Editing an antibody Fv against an HMA domain

A glutamine on a helix of the target, an HMA domain-containing protein from Bacteroidota, lies where the third CDR loops of this antibody's heavy chain (HC) and light chain (LC) meet. Its amide can form hydrogen bonds, and its side chain also offers a surface for packing. No experiment stands behind the structures or binding outcomes here; all are computed predictions.

Target sequence: MKKNYELQGMSCAGCVNTVKNVLLQLPGIEDAEIHLHPQSALLTMSEPIDIGELQDQLNKVGNYMIKEVVFQYSKSKIR

Starting Fv: VH: QVQLQESGPGLVKPSETLSLTCAVSGYSINSGGLWGWIRQPPGKGLEWIGSIVNSKHTFYNPSLKSRVTISVDTSKNQFSLKLSSVTAADTAVYYCAGLDRRSQSVDNWGQGTLVTVSS VL: QSVLTQPPSVSAAPGQKVTISCSGSSSNIGRLGVSWYQQLPGTAPKKLIYDNNKRPSGIPDRFSGSKSGTSATLGITGLQTGDEADYYCGTSFIGDQNVFGGGTKLEIK

Here is the predicted structure of the unmutated complex.
């Protein structure tokens, strides 16, 4: 499944590569697309991964913050 | 239980491409994983060359980046190293490696294969 | 050149204790897990320690690891002649820096 996240704390292209690399190494992450404008991550996951675990992984490489995107869900698609 | 075995020519001429293959047994590369290449010049230390995760995403040592390609052949359960434009400085024992994704430490090492770059 | 600095050699007698240091920076040892590898003469390296202080199954508890600030230490007690080897520290390749220390030769006299 693919899920989009907000990121904070990236200041350069080197940060993009650093964040991408650390997230790809977390088990369950199949793919990671990291963007600067706006700062965001599109993660392809084989299973749901808790936001705290994603944050813990980022903490290994810097002061990066990750948050879930706040938007409206269609309840019929959750089922 | 995961076993790794390097194969390829032991002698490569300067300016040519060094090409090695690592056969993986006891684990399917298609199931994911983090695989890498590490080299050791004779009498010297270990040097990380690069890695590949999920058969797709590569990470290369910046000092070698312009000359390195790592790829996977899932049908053969193998991954490979190509190092272009070699010189005598590329003479080393080359190890393939299986890394743990959480700790990013090396769980499994191949036996190593000496590659000599000589005219 | 290695970003992680280790002494070139250490020596001790059988039964003694040694420590091997690994010095780095806030961007590597300060943030990343440290691993230690043993390389016996003529063989491939073997993991002794991961995540600073954890031992894989089959590694005896006379091998220990620790980290303080930007330095890590491998401790070996009850030294045996079979411990004569090269020892490498390493960090993960996260952040474009997957590096090994220069290695330390342990001699048993």
């Amino acid at each position: 499944m693919k899920k989009n996240y907000e990121l904070q704390g990236m200041s350069c292209a080197g940060c993009v590569n650093t964040v991408k690399n650390v997230l790809l190494q977390l088990p369950g992450i199949e793919d990671a697309e990291i963007h600067l404008h706006p700062q965001s991550a599109l993660l392809t996951m084989s299973e749901p991964i808790d936001i705290g675990e994603l944050q813990d992984q980022l903490n290994k490489v810097g002061n990066y913050m990750i948050k879930e995107v706040v938007f409206q869900y269609s309840k019929s698609k959750i089922r | 239980q995961v076993q790794l075995q390097e194969s390829g020519p032991g002698l490569v001429k300067p300016s040519e491409t060094l090409s090695l293959t690592c056969a993986v047994s006891g684990y399917s590369i298609n199931s994911g994983g983090l695989w890498g290449w590490i080299r050791q010049p004779p009498g010297k230390g270990l040097e990380w060359i690069g890695s590949i995760v999920n058969s797709k995403h590569t990470f290369y040592n910046p000092s070698l980046k312009s000359r390195v390609t790592i790829s996977v052949d899932t049908s053969k359960n193998q991954f490979s190293l190509k190092l272009s434009s070699v010189t005598a400085a590329d003479t080393a024992v080359y190890y393939c490696a299986g890394l743990d994704r959480r700790s990013q430490s090396v769980d499994n090492w191949g036996q190593g294969t000496l590659v000599t770059v000589s005219s | 050149q290695s970003v992680l600095t280790q002494p070139p050699s250490v020596s001790a007698a059988p039964g003694q204790k040694v420590t091997i240091s690994c010095s780095g920076s806030s961007s590597n040892i300060g943030r990343l897990g440290v691993s230690w590898y043993q390389q016996l003469p003529g063989t491939a390296p073997k993991k002794l320690i991961y995540d600073n202080n954890k031992r894989p199954s089959g590694i005896p508890d006379r091998f220990s690891g620790s980290k303080s600030g930007t330095s890590a230490t491998l401790g070996i007690t009850g030294l045996q002649t079979g411990d004569e080897a090269d020892y490498y520290c390493g960090t993960s390749f996260i952040g474009d820096q997957n590096v090994f220390g220069g290695g330390t030769k342990l001699e048993i006299k």

Numbering runs sequentially along each chain, following no antibody scheme. Binder residues carry HC or LC, and unprefixed residues belong to the target. Initially, HC Q104 and LC F93 contact that glutamine, Q25, while CDR-H2 reaches L24 and D31 and CDR-L1 rests on K60. Each trial edits the template, meaning the best design so far.

In trial 1, HC L34→S + LC G95→L confers improved predicted binding, judged against the starting template. Neither old residue has a steady target contact. The new serine in CDR-H1 grazes Q25, and the leucine in CDR-L3 grazes V61. Elsewhere, LC I94 settles against Q25, and HC H57 moves its hydrogen bond from D31 to the E30 backbone. The benefit may be indirect, and neither edit can claim it alone. Both are carried forward.

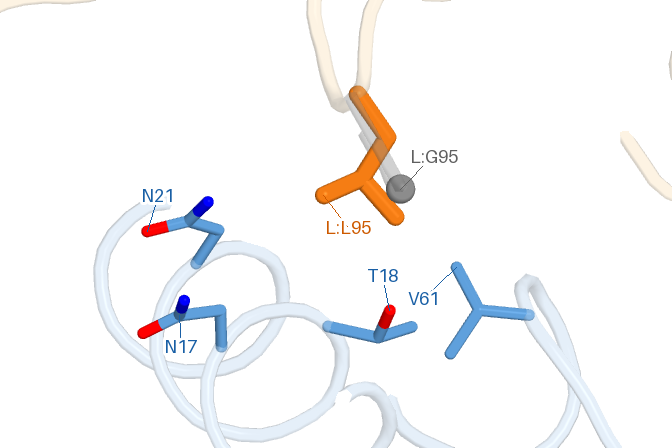
LC G95→L near target N17, T18, N21 and V61, with the old side chain gray, the new one orange and target residues blue. Here and below, any dashes link polar atoms that lie close in one sampled model; some don't hold up in repeat predictions, and the text doesn't count them.

Trial 2, HC R102→H + LC L95→Y, is a step backward in predicted binding. In CDR-H3, histidine keeps the arginine's packing on P27 but loses its salt bridge with E53 and a backbone hydrogen bond to K60. The tyrosine meets V61 more fully than leucine does. Losing the charge pair may outweigh that packing, though the edits cannot be separated. The template stays.

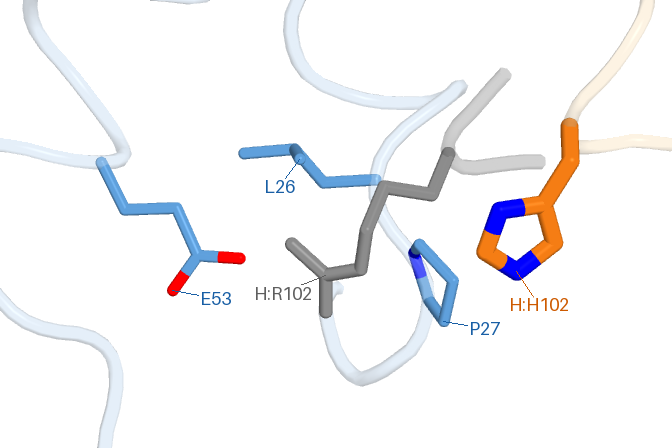
HC R102→H with target L26, P27 and E53.

In trial 3, HC Q104→F appears to boost modelled binding greatly. In the template, this CDR-H3 glutamine only brushes Q25, Q57 and K60, whereas phenylalanine packs against V22, Q25 and K60. A broad nonpolar ring plausibly suits this helical patch, formed by a valine and the carbon stems of two polar residues. HC R101 also trades several contacts for a hydrogen bond to the Q25 side chain, and LC F93 gains packing on the same residue. The edit joins the template.

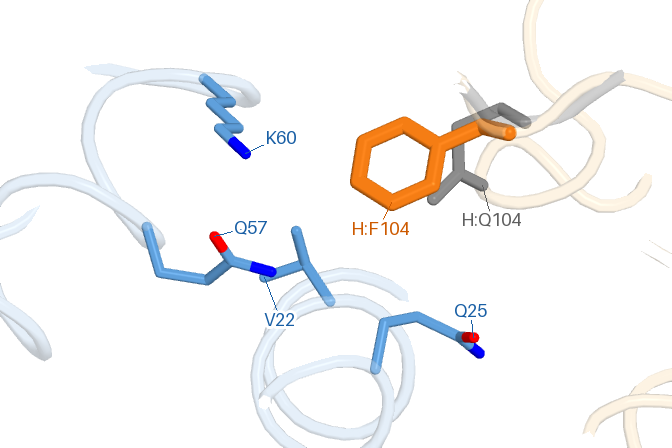
HC Q104→F with target V22, Q25, Q57 and K60, the old binder laid onto the new pose.

If the template takes HC S34→K + LC L32→I, as in trial 4, it is predicted to bind far less strongly. Lysine turns a light touch on Q25 into a hydrogen bond, and isoleucine packs on K60 as leucine does. But the pose shifts: HC F104 loses V22, and HC R101 bonds to the backbone of Q25 instead of its side chain. One new hydrogen bond seems poor payment for disturbing these contacts, and both edits are dropped.

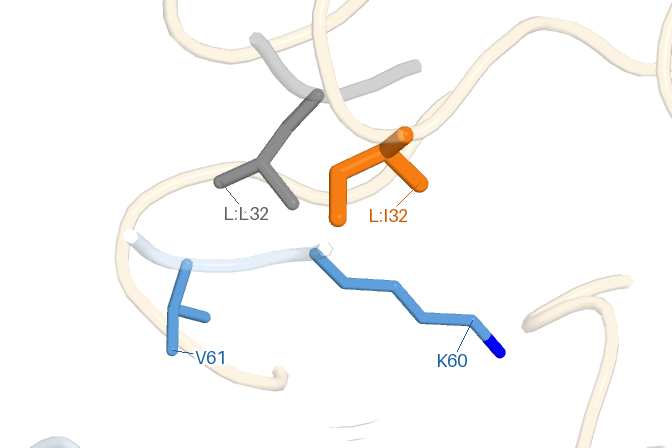
LC L32→I with target K60 and V61.

The HC R101→Y + HC F104→A variant of trial 5 is predicted to engage the target far less strongly than the template. It removes the arginine that bonds to Q25 and the L24 backbone, along with the ring covering V22, Q25 and K60. No reliable pose emerges, so the new contacts are unknown and blame cannot be divided. Neither edit is kept.

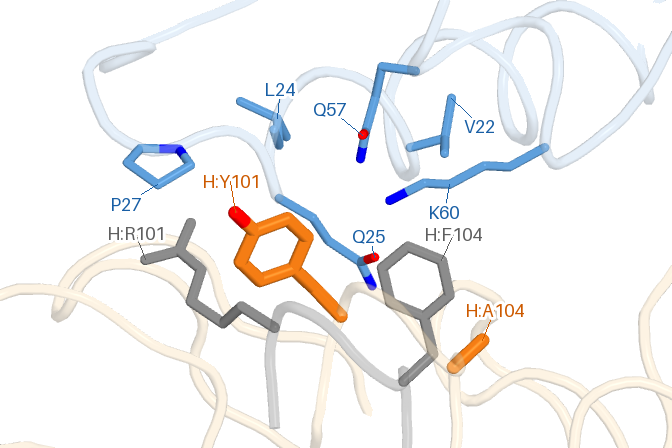
HC R101→Y + HC F104→A with target V22, L24, Q25, P27, Q57 and K60.

In trial 6, HC F104→I confers sharply diminished predicted binding, judged against the template. Isoleucine only skims Q25, Q57 and K60, while the HC R101 hydrogen bond and LC F93 packing on Q25 disappear. Hydrophobicity alone seems insufficient without the ring's reach and flat face. Phenylalanine stays.

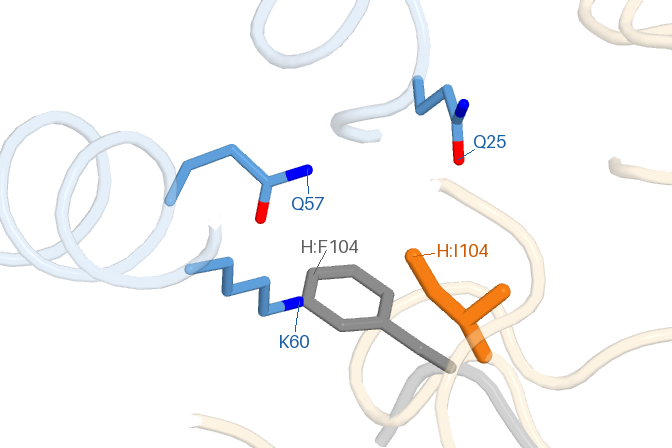
HC F104→I with target Q25, Q57 and K60, the old binder laid onto the new pose.

Trial 7, HC K56→R, is neither a clear gain nor a clear loss in predicted binding. Either residue forms a salt bridge from CDR-H2 to D31, on a target strand, suggesting that the positive charge matters more than the group carrying it. The template keeps lysine.

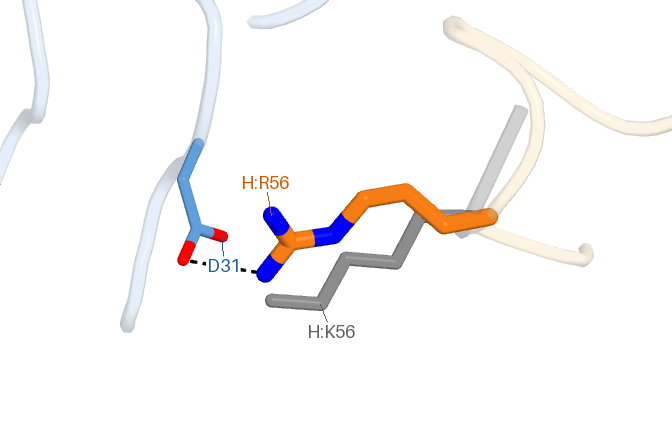
HC K56→R with target D31.

In trial 8, HC F59→S + LC R31→T appears to compromise computed binding severely. The phenylalanine lies across K20, N21 and L24, where serine just reaches N21. The arginine bonds to the N59 backbone and runs along K60, V61 and G62, where threonine retains only V61. Shortening both side chains probably strips too much contact, despite new hydrogen bonds elsewhere. The pair is discarded.

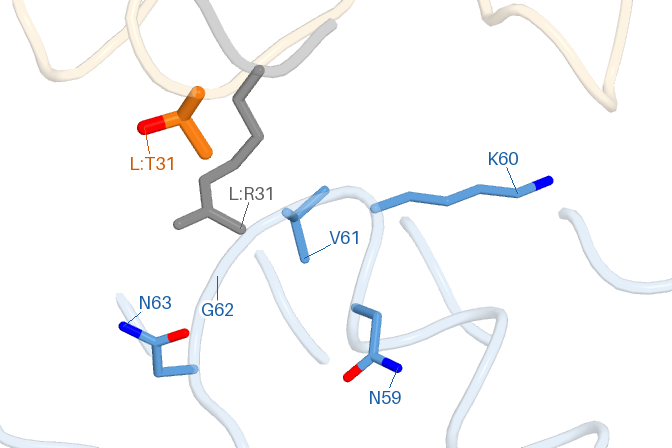
LC R31→T with target N59, K60, V61, G62 and N63.

Given HC R102→K in trial 9, the binder is expected to bind about as strongly as before. In the present template this arginine no longer pairs with E53 and merely grazes K60, as does lysine. There seems to be little for a conservative swap to disturb, and the template is unchanged.

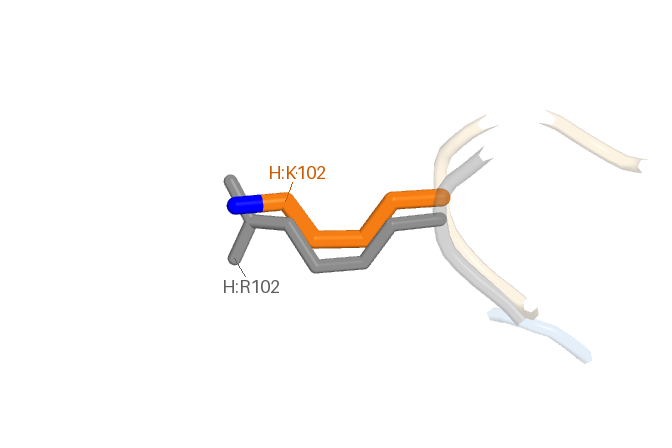
HC R102→K, with no target residue close enough to be drawn.

The LC F93→L variant of trial 10 engages the target far less strongly in the prediction. The CDR-L3 ring rests on Q25, but leucine finds no lasting contact. Since this is a single edit, it suggests that aromatic packing on the glutamine is valuable from the light-chain side too. The ring is retained.

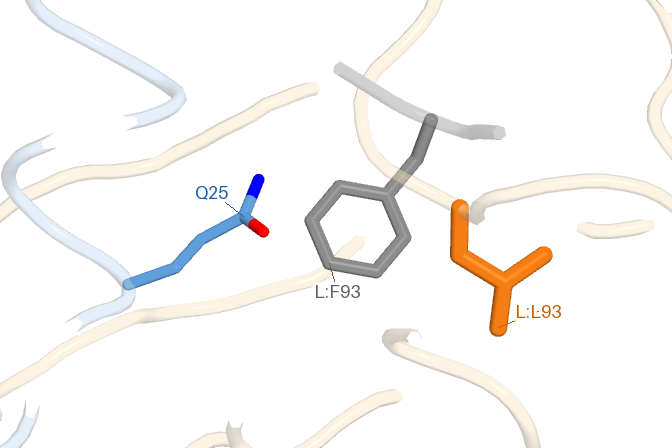
LC F93→L with target Q25.

In trial 11, HC N54→Y confers diminished predicted binding relative to the template. Tyrosine preserves the asparagine's hydrogen bond to the I29 backbone and adds packing on I29 and E30, so local contacts do not explain the decline. The loss of HC R101's hydrogen bond to Q25 may contribute. Asparagine remains.

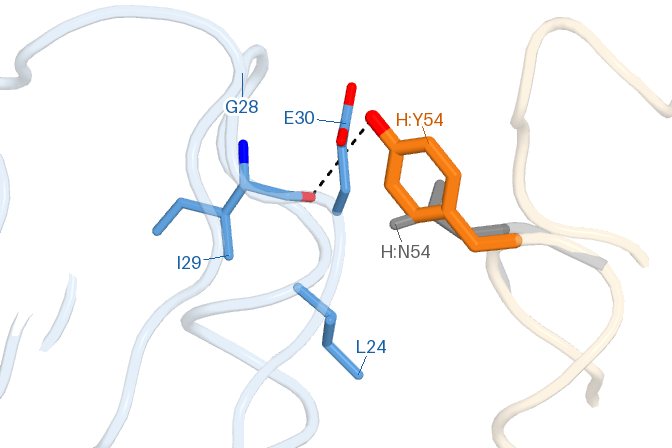
HC N54→Y with target L24, G28, I29 and E30.

Trial 12, LC F93→I + LC I94→M, is a long step backward in predicted binding. The original ring packs on Q25, and its isoleucine neighbor on N21, V22, Q25 and V61. Both replacements manage only a glancing contact with N21. They are still nonpolar, which points to shape as the problem. Neither is adopted.

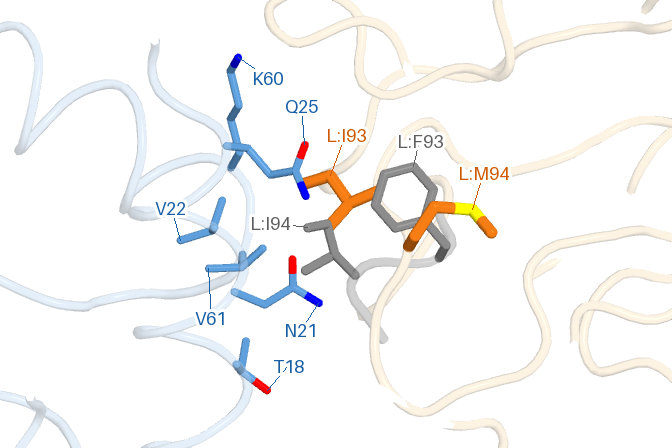
LC F93→I + LC I94→M with target T18, N21, V22, Q25, K60 and V61.

In trial 13, HC R101→N + LC I94→M appears to weaken modelled binding drastically. Both original residues contact Q25, and the variant cannot be placed with confidence. Asparagine may be too short to reproduce the arginine's hydrogen bonds, and flexible methionine may fit less snugly than branched isoleucine, but neither idea is tested alone. The template stands.

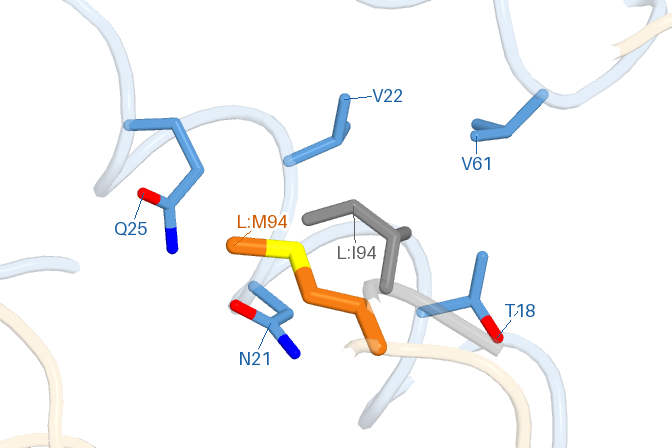
LC I94→M with target T18, N21, V22, Q25 and V61, the variant laid onto the earlier design's pose.

If edited by HC N54→S + HC F59→W, as in trial 14, the binder is expected to bind much less strongly. Serine gives up the hydrogen bond to the I29 backbone. Tryptophan keeps K20 and N21, adding packing on N17 and a hydrogen bond to N21, but leaves L24. HC H57 also loses its hold on E30 and D31, so CDR-H2 as a whole seems to fit less well. Both edits are set aside.

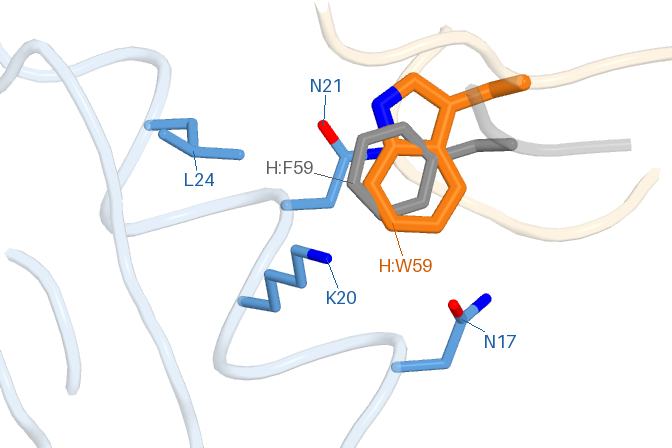
HC F59→W with target N17, K20, N21 and L24.

The HC N54→Y + HC F59→G variant of trial 15 is computed to engage the target far less strongly than the template, and it has no trustworthy pose. The tyrosine is already unfavorable alone. Glycine, with no side chain to cover K20, N21 and L24, probably deepens the loss. Neither is carried forward.

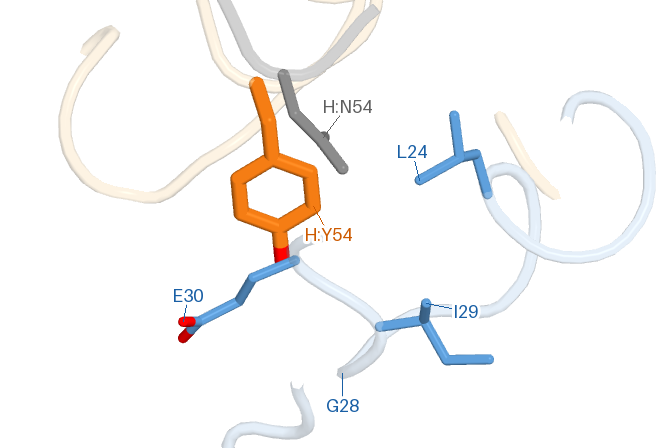
HC N54→Y with target L24, G28, I29 and E30.

In trial 16, HC F104→S confers greatly diminished predicted binding, judged against the template. Packing on V22, Q25 and K60 shrinks to a faint touch on Q25, and HC R101 slips from that residue's side chain to its backbone. Like glutamine and isoleucine here, serine apparently cannot cover the surface that the ring does. The edit is rejected.

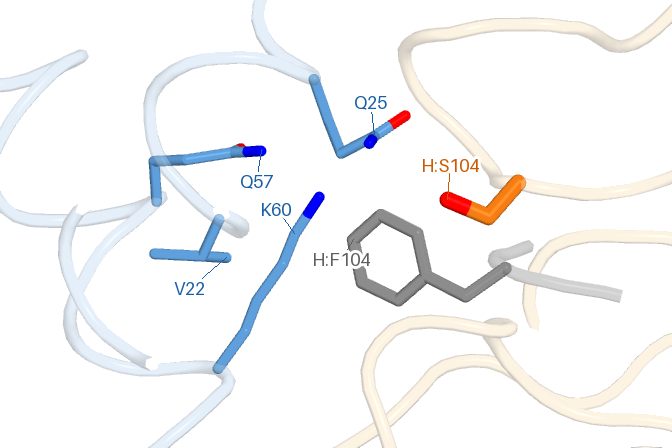
HC F104→S with target V22, Q25, Q57 and K60.

The best design overall comes from trial 3 and carries HC L34→S + HC Q104→F + LC G95→L. It is predicted to bind far better than the start, with a confidently modelled interface.

Final Fv: VH: QVQLQESGPGLVKPSETLSLTCAVSGYSINSGGSWGWIRQPPGKGLEWIGSIVNSKHTFYNPSLKSRVTISVDTSKNQFSLKLSSVTAADTAVYYCAGLDRRSFSVDNWGQGTLVTVSS VL: QSVLTQPPSVSAAPGQKVTISCSGSSSNIGRLGVSWYQQLPGTAPKKLIYDNNKRPSGIPDRFSGSKSGTSATLGITGLQTGDEADYYCGTSFILDQNVFGGGTKLEIK

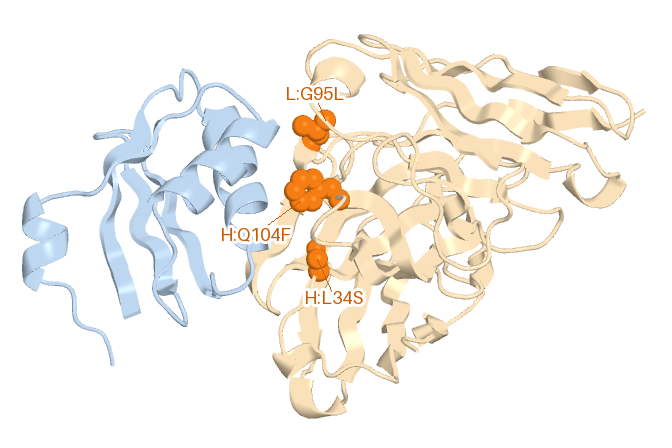
The whole final complex, with the target pale blue, the binder pale orange and side chains that differ from the start as orange spheres.

The predictions favor a binder that surrounds Q25, with phenylalanines at HC 104 and LC 93, a long hydrogen-bonding arginine at HC 101 and a branched isoleucine at LC 94. Single edits support the two rings, while the other two preferences rest on paired edits. Around this core, the favored design lays HC F59 and HC H57 against K20 and L24, offers the I29 backbone a compact amide at HC 54, meets D31 with lysine or arginine at HC 56, and stretches LC R31 from N59 to G62. The predictions argue against replacing the interface phenylalanines with smaller side chains, even nonpolar ones, and against added bulk that wins a local contact while unsettling the arrangement around Q25.